# Swapping side chains on a minibinder for Endophilin-A

The target was Endophilin-A, from Protostomia, possibly a single domain of it: MAFAGLKKQINKCNQYMTEKMGGAEGTKLDVDFVDMERKTDVTYELVEELQLKTKEYLQPNPTARAKMAAVKGISKLSGQAKASTYPQPEGTLGECMVLYGKKLGDDSYFGQALFEMGEAMKQMADVKYSLDDNTKQNFLEPLHHLQTKDLKEVMHHRKKLQGRRLDFDCKRRKQAKDSHSKTTSEFVHLSF

The starting design was a 64-residue minibinder: SPAERLKKIIEFNDSKIEELEAEGEEEGDGDDPLDALLRRIAIRLLQIQNNLLRILLQYIEAQE

In silico complex, binder last:
């Protein structure tokens, strides 16, 4: 007895939502368009914040980041493509250990151990340089391209689509199939 | 293990990339430029996520 009342109430809620959303093809297009706009805006914020936070992760010191930006700007203007990277402290320490290990001479056990420690530290620094370079090439650069090209292009098409909605309201809703929830839905599910 | 979980996510993302690429070829003429653009962005985001996952795998394997 109580289950029949609850089931009927659930069916009325479902019917109300269906009628409210599907009363006209233009209404469905508006809901899908609003959801796409929201997710695009979140994606834009995400891409921007990931770039900022990743740059801070690679170098927390803002003065060092500003110097690196200036060096890259100068290298680009002069036409010289020089790889600019932040020094890894293990490299600096390792170079010091190798240097003084050599200065102590081949007959010094401490000198030989210091040399081997220095070489190991330099190898550790090389691993860290590789990880930083991979992060710049395969994470930061694609995010920058996505922000400045692809997402900018989406904003352009949003403006065109909004203008065509005014025409659509005047002429009929011929683009109901083109609401294409499939691609928009996959963007929403896969991106986040 | 964490490394195995990350590898499974990479495989899942690759499968989704293939699915999205297949949808793009099926529609061929690209009747809606916005849908084609969103598909391209979704593919690029999945690729970027896989790039990050591979960087994380490099860190995990270096710790072992």
């Amino acid at each position: 007895m109580a289950f029949a009342g609850l089931k009927k109430q659930i069916n009325k809620c479902n019917q109300y939502m269906t009628e409210k959303m599907g009363g006209a093809e233009g209404t469905k297009l508006d809901v899908d368009f609003v959801d796409m706009e929201r997710k695009t805006d979140v994606t834009y914020e995400l891409v921007e914040e990931l770039q900022l936070k990743t740059k801070e992760y690679l170098q927390p010191n803002p003065t060092a980041r500003a110097k690196m930006a200036a060096v890259k700007g100068i290298s680009k203007l002069s036409g010289q493509a020089k790889a600019s990277t932040y020094p890894q402290p293990e490299g600096t320490l390792g170079e010091c250990m190798v240097l003084y290990g050599k200065k102590l001479g081949d007959d010094s056990y401490f000198g030989q151990a210091l040399f081997e420690m220095g070489e190991a530290m330099k190898q550790m620094a090389d691993v860290k340089y590789s990880l930083d370079d991979n992060t710049k090439q395969n994470f930061l650069e694609p995010l920058h391209h996505l922000q400045t090209k692809d997402l900018k292009e989406v904003m352009h098409h949003r403006k065109k689509l909004q203008g065509r909605r005014l025409d659509f309201d005047c002429k009929r809703r011929k683009q109901a199939k083109d609401s294409h929830s499939k691609t928009t839905s996959e963007f929403v599910h896969l991106s986040f | 293990s964490p490394a195995e979980r990350l590898k499974k996510i990479i495989e899942f993302n690759d499968s989704k990339i293939e699915e999205l690429e297949a949808e793009g070829e099926e529609e061929g003429d690209g009747d809606d430029p916005l849908d084609a653009l969103l598909r391209r962005i979704a593919i690029r985001l999945l690729q970027i996520q896989n790039n990050l996952l591979r960087i994380l795998l490099q860190y995990i394997e270096a710790q072992e």

The site was mostly helical. It offered hydrophobic side chains such as Leu131, Phe139, Leu146 and Val154, interspersed with polar and charged ones such as Asn134, Asp150 and Arg158. Every structure and outcome here came from computation, and none was confirmed by experiment.

Each candidate was made from the best design so far, the parent, and compared with it. The first parent was the starting design, which could not be placed on the target with confidence.

## K16R and I55L

The first candidate carried K16R in binder helix 1 and I55L in helix 2, and it was predicted to bind worse. Both swaps were conservative, one keeping a positive charge and the other a hydrocarbon side chain. Neither design had a reliable placement, so contacts could not explain the result.

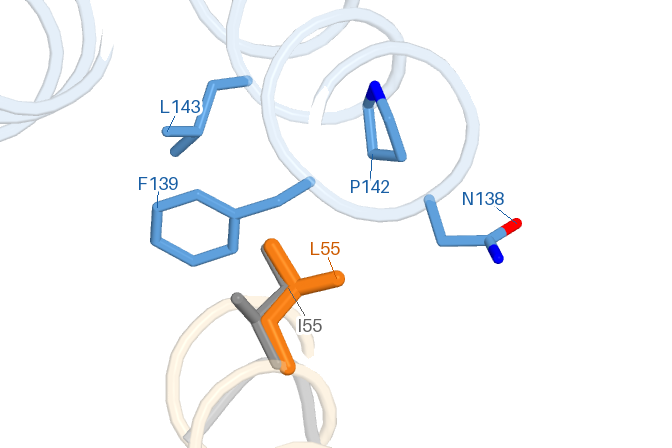
I55L near target Asn138, Phe139, Pro142 and Leu143, with the parent laid onto the new pose, the old side chain gray, the new one orange and target residues blue. Here and below, any dashes link polar atoms that lie close in one sampled model; the text counts only contacts that most of the models share.

## L34S and L52W

With L34S and L52W, the modelled interface deteriorated. One helix 2 leucine became small and polar, another large and aromatic, and the binder's position stayed uncertain.

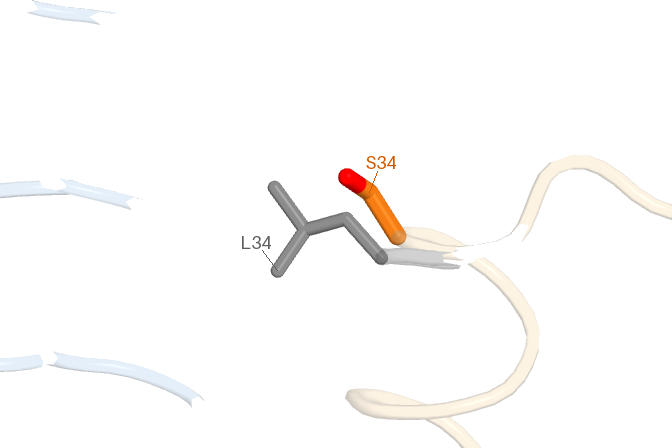
L34S, with the parent laid onto the new pose and no target residue near enough to draw.

## L52I and I55W

Next came L52I with I55W, also predicted to bind worse. The tryptophan now sat about a turn farther along helix 2, but again there were no trustworthy contacts to interpret.

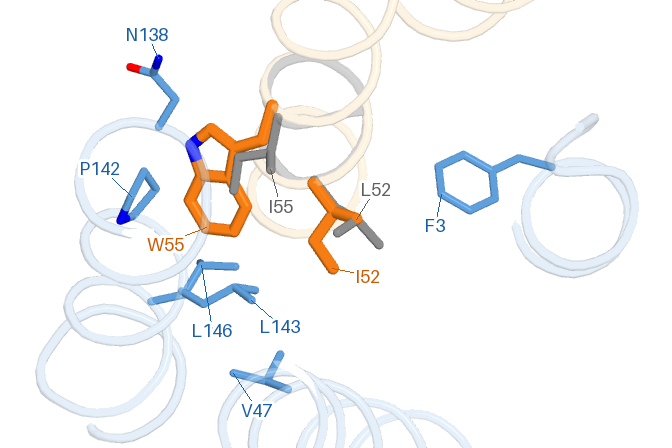
I55W and L52I near target Asn138, Pro142, Leu143 and Leu146, with the parent overlaid on the new pose.

## L37H, I48V and L52W

Combining L37H, I48V and L52W made the modelled interface deteriorate. Helix 2 received a polar ring, a shorter side chain and a bulky aromatic, without settling anywhere convincing on the target.

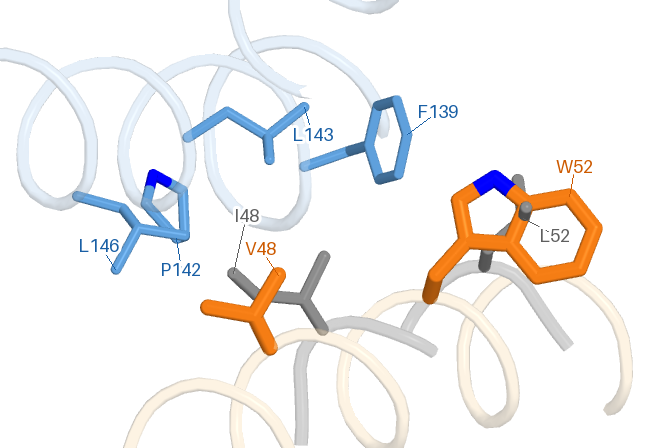
I48V and L52W beside target Phe139, Pro142, Leu143 and Leu146.

## D35T and I48R

The candidate with D35T and I48R was predicted to bind worse. Both swaps made helix 2 more positive, but its placement remained unresolved, and the starting design stayed the parent.

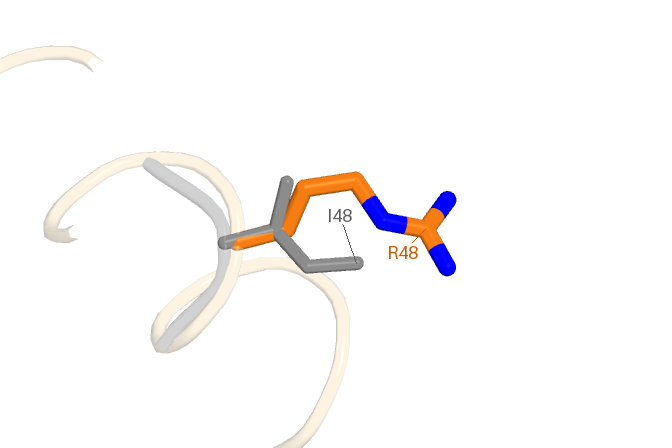
I48R, with the parent overlaid on the new pose and no target residue within drawing range.

## L37M and I41T

With L37M and I41T, the modelled interface improved. The binder now had a credible position, with its Met37 against target Glu153 and Val154 and its Thr41 against target Phe3. A flexible methionine and a smaller threonine may have let helix 2 settle more easily, though their contributions could not be separated. This candidate became the parent.

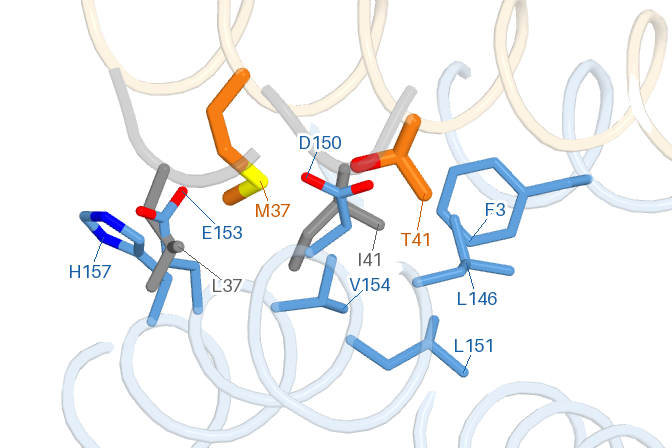
I41T and L37M among target Phe3, Leu146, Glu153, Val154 and His157.

## A22Q, L52G and L56Q

Adding A22Q, L52G and L56Q gave a candidate predicted to bind better, and all three were kept. Binder Leu52 had rested on target Phe139, whereas Gly52 only grazed it, and the binder shifted. Its positions 22, in helix 1, and 56, in helix 2, had no consistent target contact before or after. Removing bulk at 52 perhaps allowed a better seating, but that swap was never tested alone.

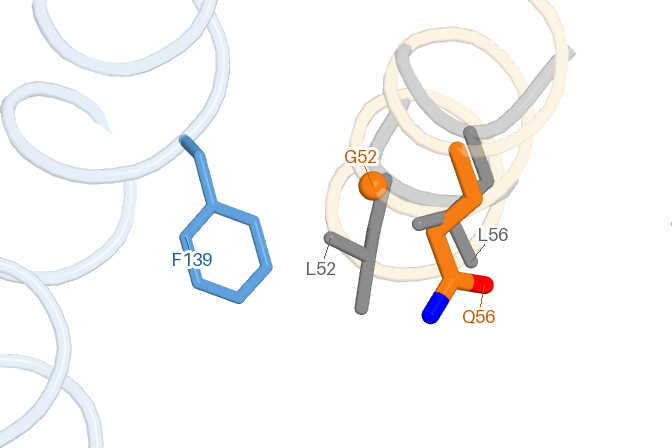
L52G and L56Q with target Phe139.

## D35V and Q49I

The modelled interface improved again with D35V and Q49I, both in helix 2. Binder Asp35 had formed a salt bridge with target Lys7 and a hydrogen bond to Asn11; Val35 instead leaned on Lys7 and Ile10. Binder Ile49 brushed target Phe139, where Gln49 had made no lasting contact.

Nearby, binder Asp32 gained a hydrogen bond to target Asn14, binder Leu38 traded target Lys7 for Leu6 and Val154, and binder Leu34 left target Asn14 and His157. Exposed salt bridges compete with water, so the new packing may have outweighed the polar losses. Both swaps were carried forward.

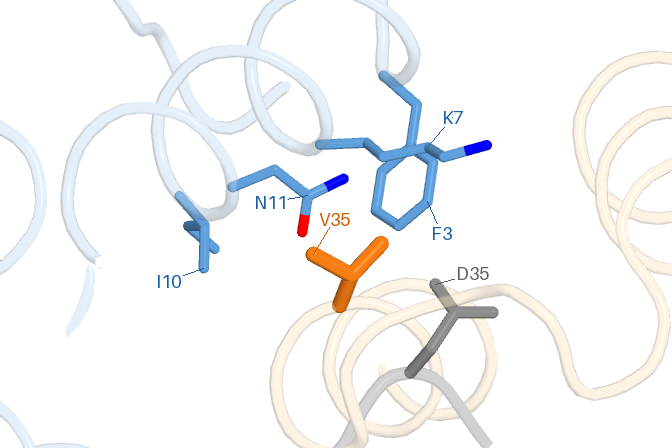
D35V beside target Phe3, Lys7, Ile10 and Asn11.

## I48M and Y59I

The pair I48M and Y59I was predicted to bind far worse. In the parent's helix 2, Ile48 had nestled among target Phe139, Pro142, Leu143 and Leu146, while Tyr59 lay against target Val127 and Leu131. The candidate could no longer be placed reliably. Both replacements were hydrophobic, which suggested that shape mattered at one or both positions.

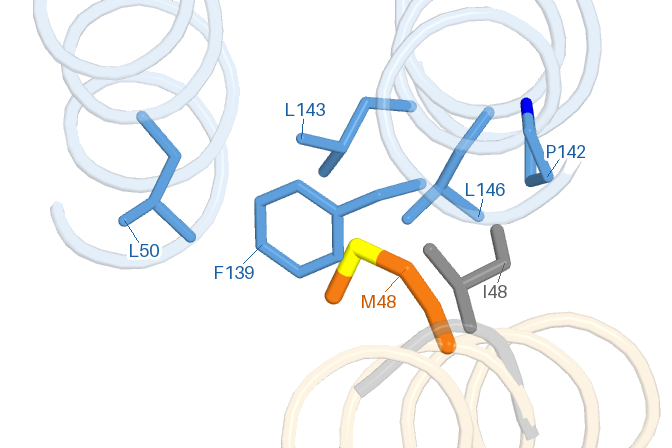
I48M with target Leu50, Phe139, Pro142, Leu143 and Leu146.

## D31E and L38I

D31E and L38I left the modelled interface about the same. Binder loop residue 31 skimmed target Lys7 with either acid. In helix 2, Ile38 retained leucine's contacts with target Phe3, Leu6 and Val154 but lost Ile10. The chemistry was apparently similar enough to be tolerated, and the parent stayed.

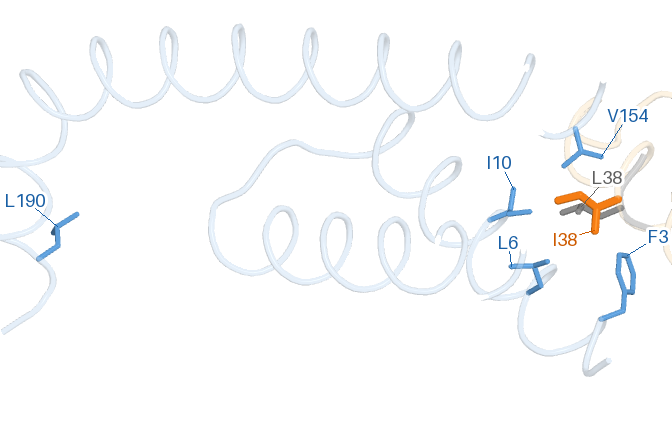
L38I among target Phe3, Leu6, Ile10, Val154 and Leu190.

## D32Q and R44K

With D32Q and R44K, predicted binding was essentially unchanged. Binder Lys44 preserved arginine's salt bridge from helix 2 to target Asp150 and also reached Leu146, while loop residue 32 lost its hydrogen bond to target Asn14. The binder shifted: its Leu38 met target Met36, its Leu34 left target Ile10, and its Val35 left target Lys7 and Ile10. Gains and losses may have cancelled, and neither swap was kept.

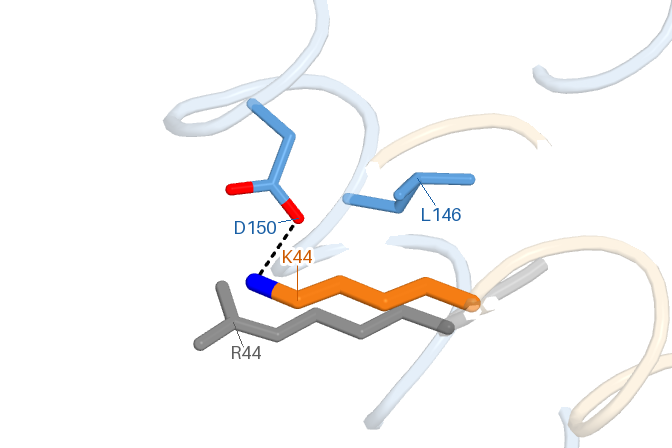
R44K beside target Leu146 and Asp150.

## R44K, L45V and I48K

The modelled interface deteriorated sharply under R44K, L45V and I48K. The parent's Arg44 had paired with target Asp150, its Leu45 had touched target Leu146, and its Ile48 had covered the patch around target Phe139. Now no dependable placement remained. Since Lys44 had just been tolerated, the likelier causes were the shorter side chain at 45, a charge facing hydrophobic surface at 48, or both.

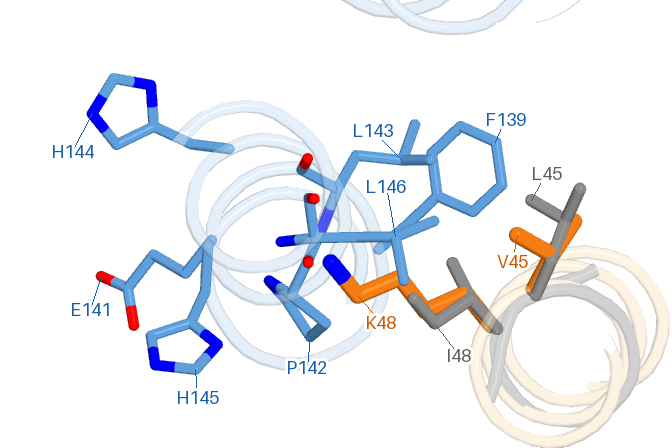
L45V and I48K near target Phe139, Pro142, Leu143 and Leu146, with the candidate laid onto the parent's pose.

## A42S and L45R

A candidate bearing A42S and L45R was predicted to bind much worse. Binder Ala42 had lacked a regular target partner, whereas Leu45 had sat against target Leu146. After the swaps, the binder's position became uncertain. A long, charged arginine plausibly suited that hydrophobic contact poorly, although serine, a weaker helix former than alanine, could have contributed.

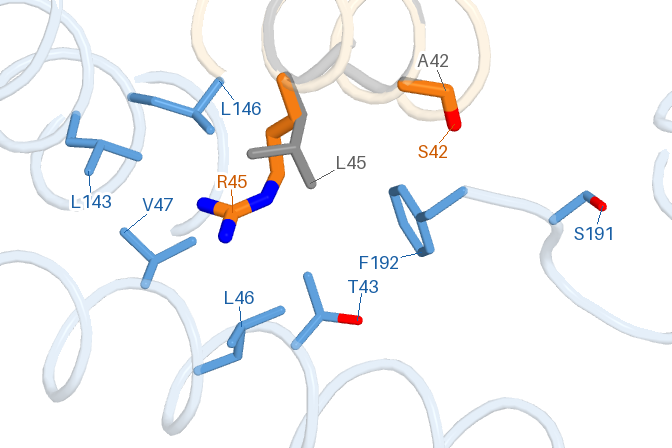
L45R and A42S near target Thr43, Val47, Leu146 and Phe192, with the candidate overlaid on the parent's pose.

## L20M and L45I

After L20M and L45I, the modelled interface deteriorated. In binder helix 1, Met20 lost leucine's contact with target Phe3. Binder Ile45 still met target Leu146, but binder Thr41 lost target Leu146 and Leu151. Isoleucine branches closer to the backbone than leucine and may have disturbed neighbouring packing, though the loss at 20 was another possible cause.

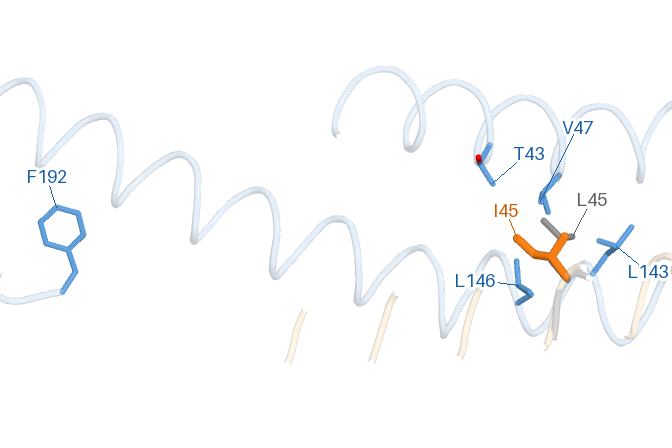
L45I among target Thr43, Val47, Leu143, Leu146 and Phe192.

## D31E and R44I

D31E together with R44I was predicted to bind worse. Binder Ile44 touched target Leu146 but could not keep the salt bridge to Asp150, which binder Arg40 took over. Binder residue 31 lost its faint contact with target Lys7, binder Leu38 left target Leu6, and binder Thr41 left target Leu146. Because Glu31 had been tolerated earlier, the missing charge at 44 seemed the likelier cause. The parent was retained.

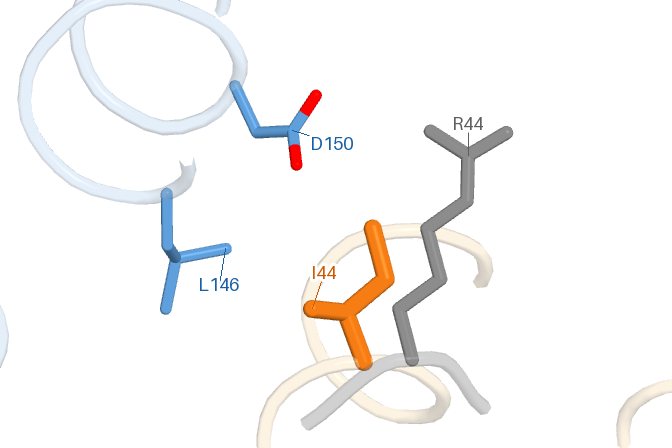
R44I beside target Leu146 and Asp150.

## L34M and I55A

With L34M and I55A, the modelled interface improved, and both swaps were kept. Early in helix 2, Leu34 had touched target Ile10; Met34 instead lay among target Met36, His157, Arg158, Leu161 and Thr184. Binder Ala55 maintained isoleucine's contact with target Asn134. The binder shifted, its Asp32 losing the hydrogen bond to target Asn14 and its Val35 leaving target Lys7 and Ile10. Methionine's reach, alanine's smaller size or both may have favored the new seating.

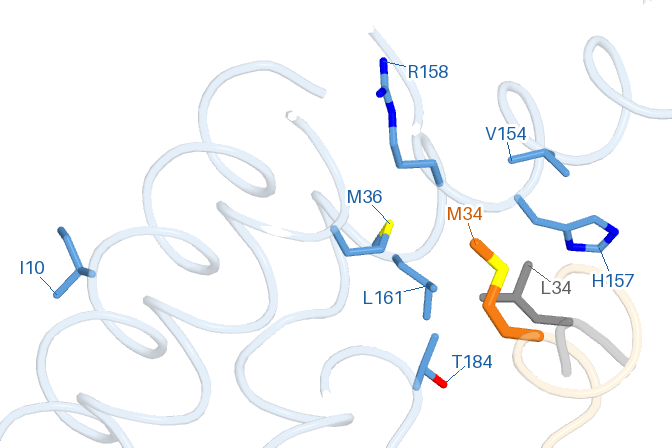
L34M with target Ile10, Met36, His157, Arg158, Leu161 and Thr184.

## The resulting design

That candidate was the best overall, predicted to bind far better than the start and modelled with a confident interface. It carried A22Q, L34M, D35V, L37M, I41T, Q49I, L52G, I55A and L56Q.

Its sequence was: SPAERLKKIIEFNDSKIEELEQEGEEEGDGDDPMVAMLRRTAIRLLQIINNGLRAQLQYIEAQE

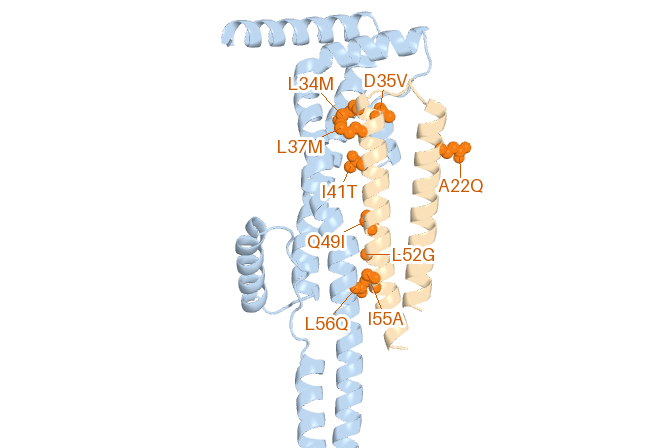
The whole final complex, with the target pale blue, the binder pale orange and side chains that differ from the start as orange spheres.

## What the predictions favored

The predictions favored an interface carried by binder helix 2. At one end, flexible hydrophobic side chains fitted well, with Met34 near target Leu161 and Met37 on target Glu153, Val154 and His157. Binder Val35, Leu38 and Arg39 gathered around target Phe187, and binder Ala42 met target Phe192.

In the middle, they favored a positive side chain at binder position 44 for target Asp150, leucine at 45 for target Leu146, and isoleucine at 48 for target Phe139, Pro142, Leu143 and Leu146. Farther along, small residues at 52 and 55 accompanied improvements. Binder Asn51, Gln56 and Gln58 made hydrogen bonds to the target's Asn138 backbone, Tyr57 and Asn134, respectively. The binder's aromatic Tyr59 covered target Val127 and Leu131, with its Ala62 also on Val127.

The changes to avoid, by these predictions, were replacing binder Leu45 or Ile48, especially with a charged residue, removing the charge at 44, putting tryptophan at 52 or 55, and possibly losing the ring at 59. Because swaps always came in groups, each of these preferences remained an inference.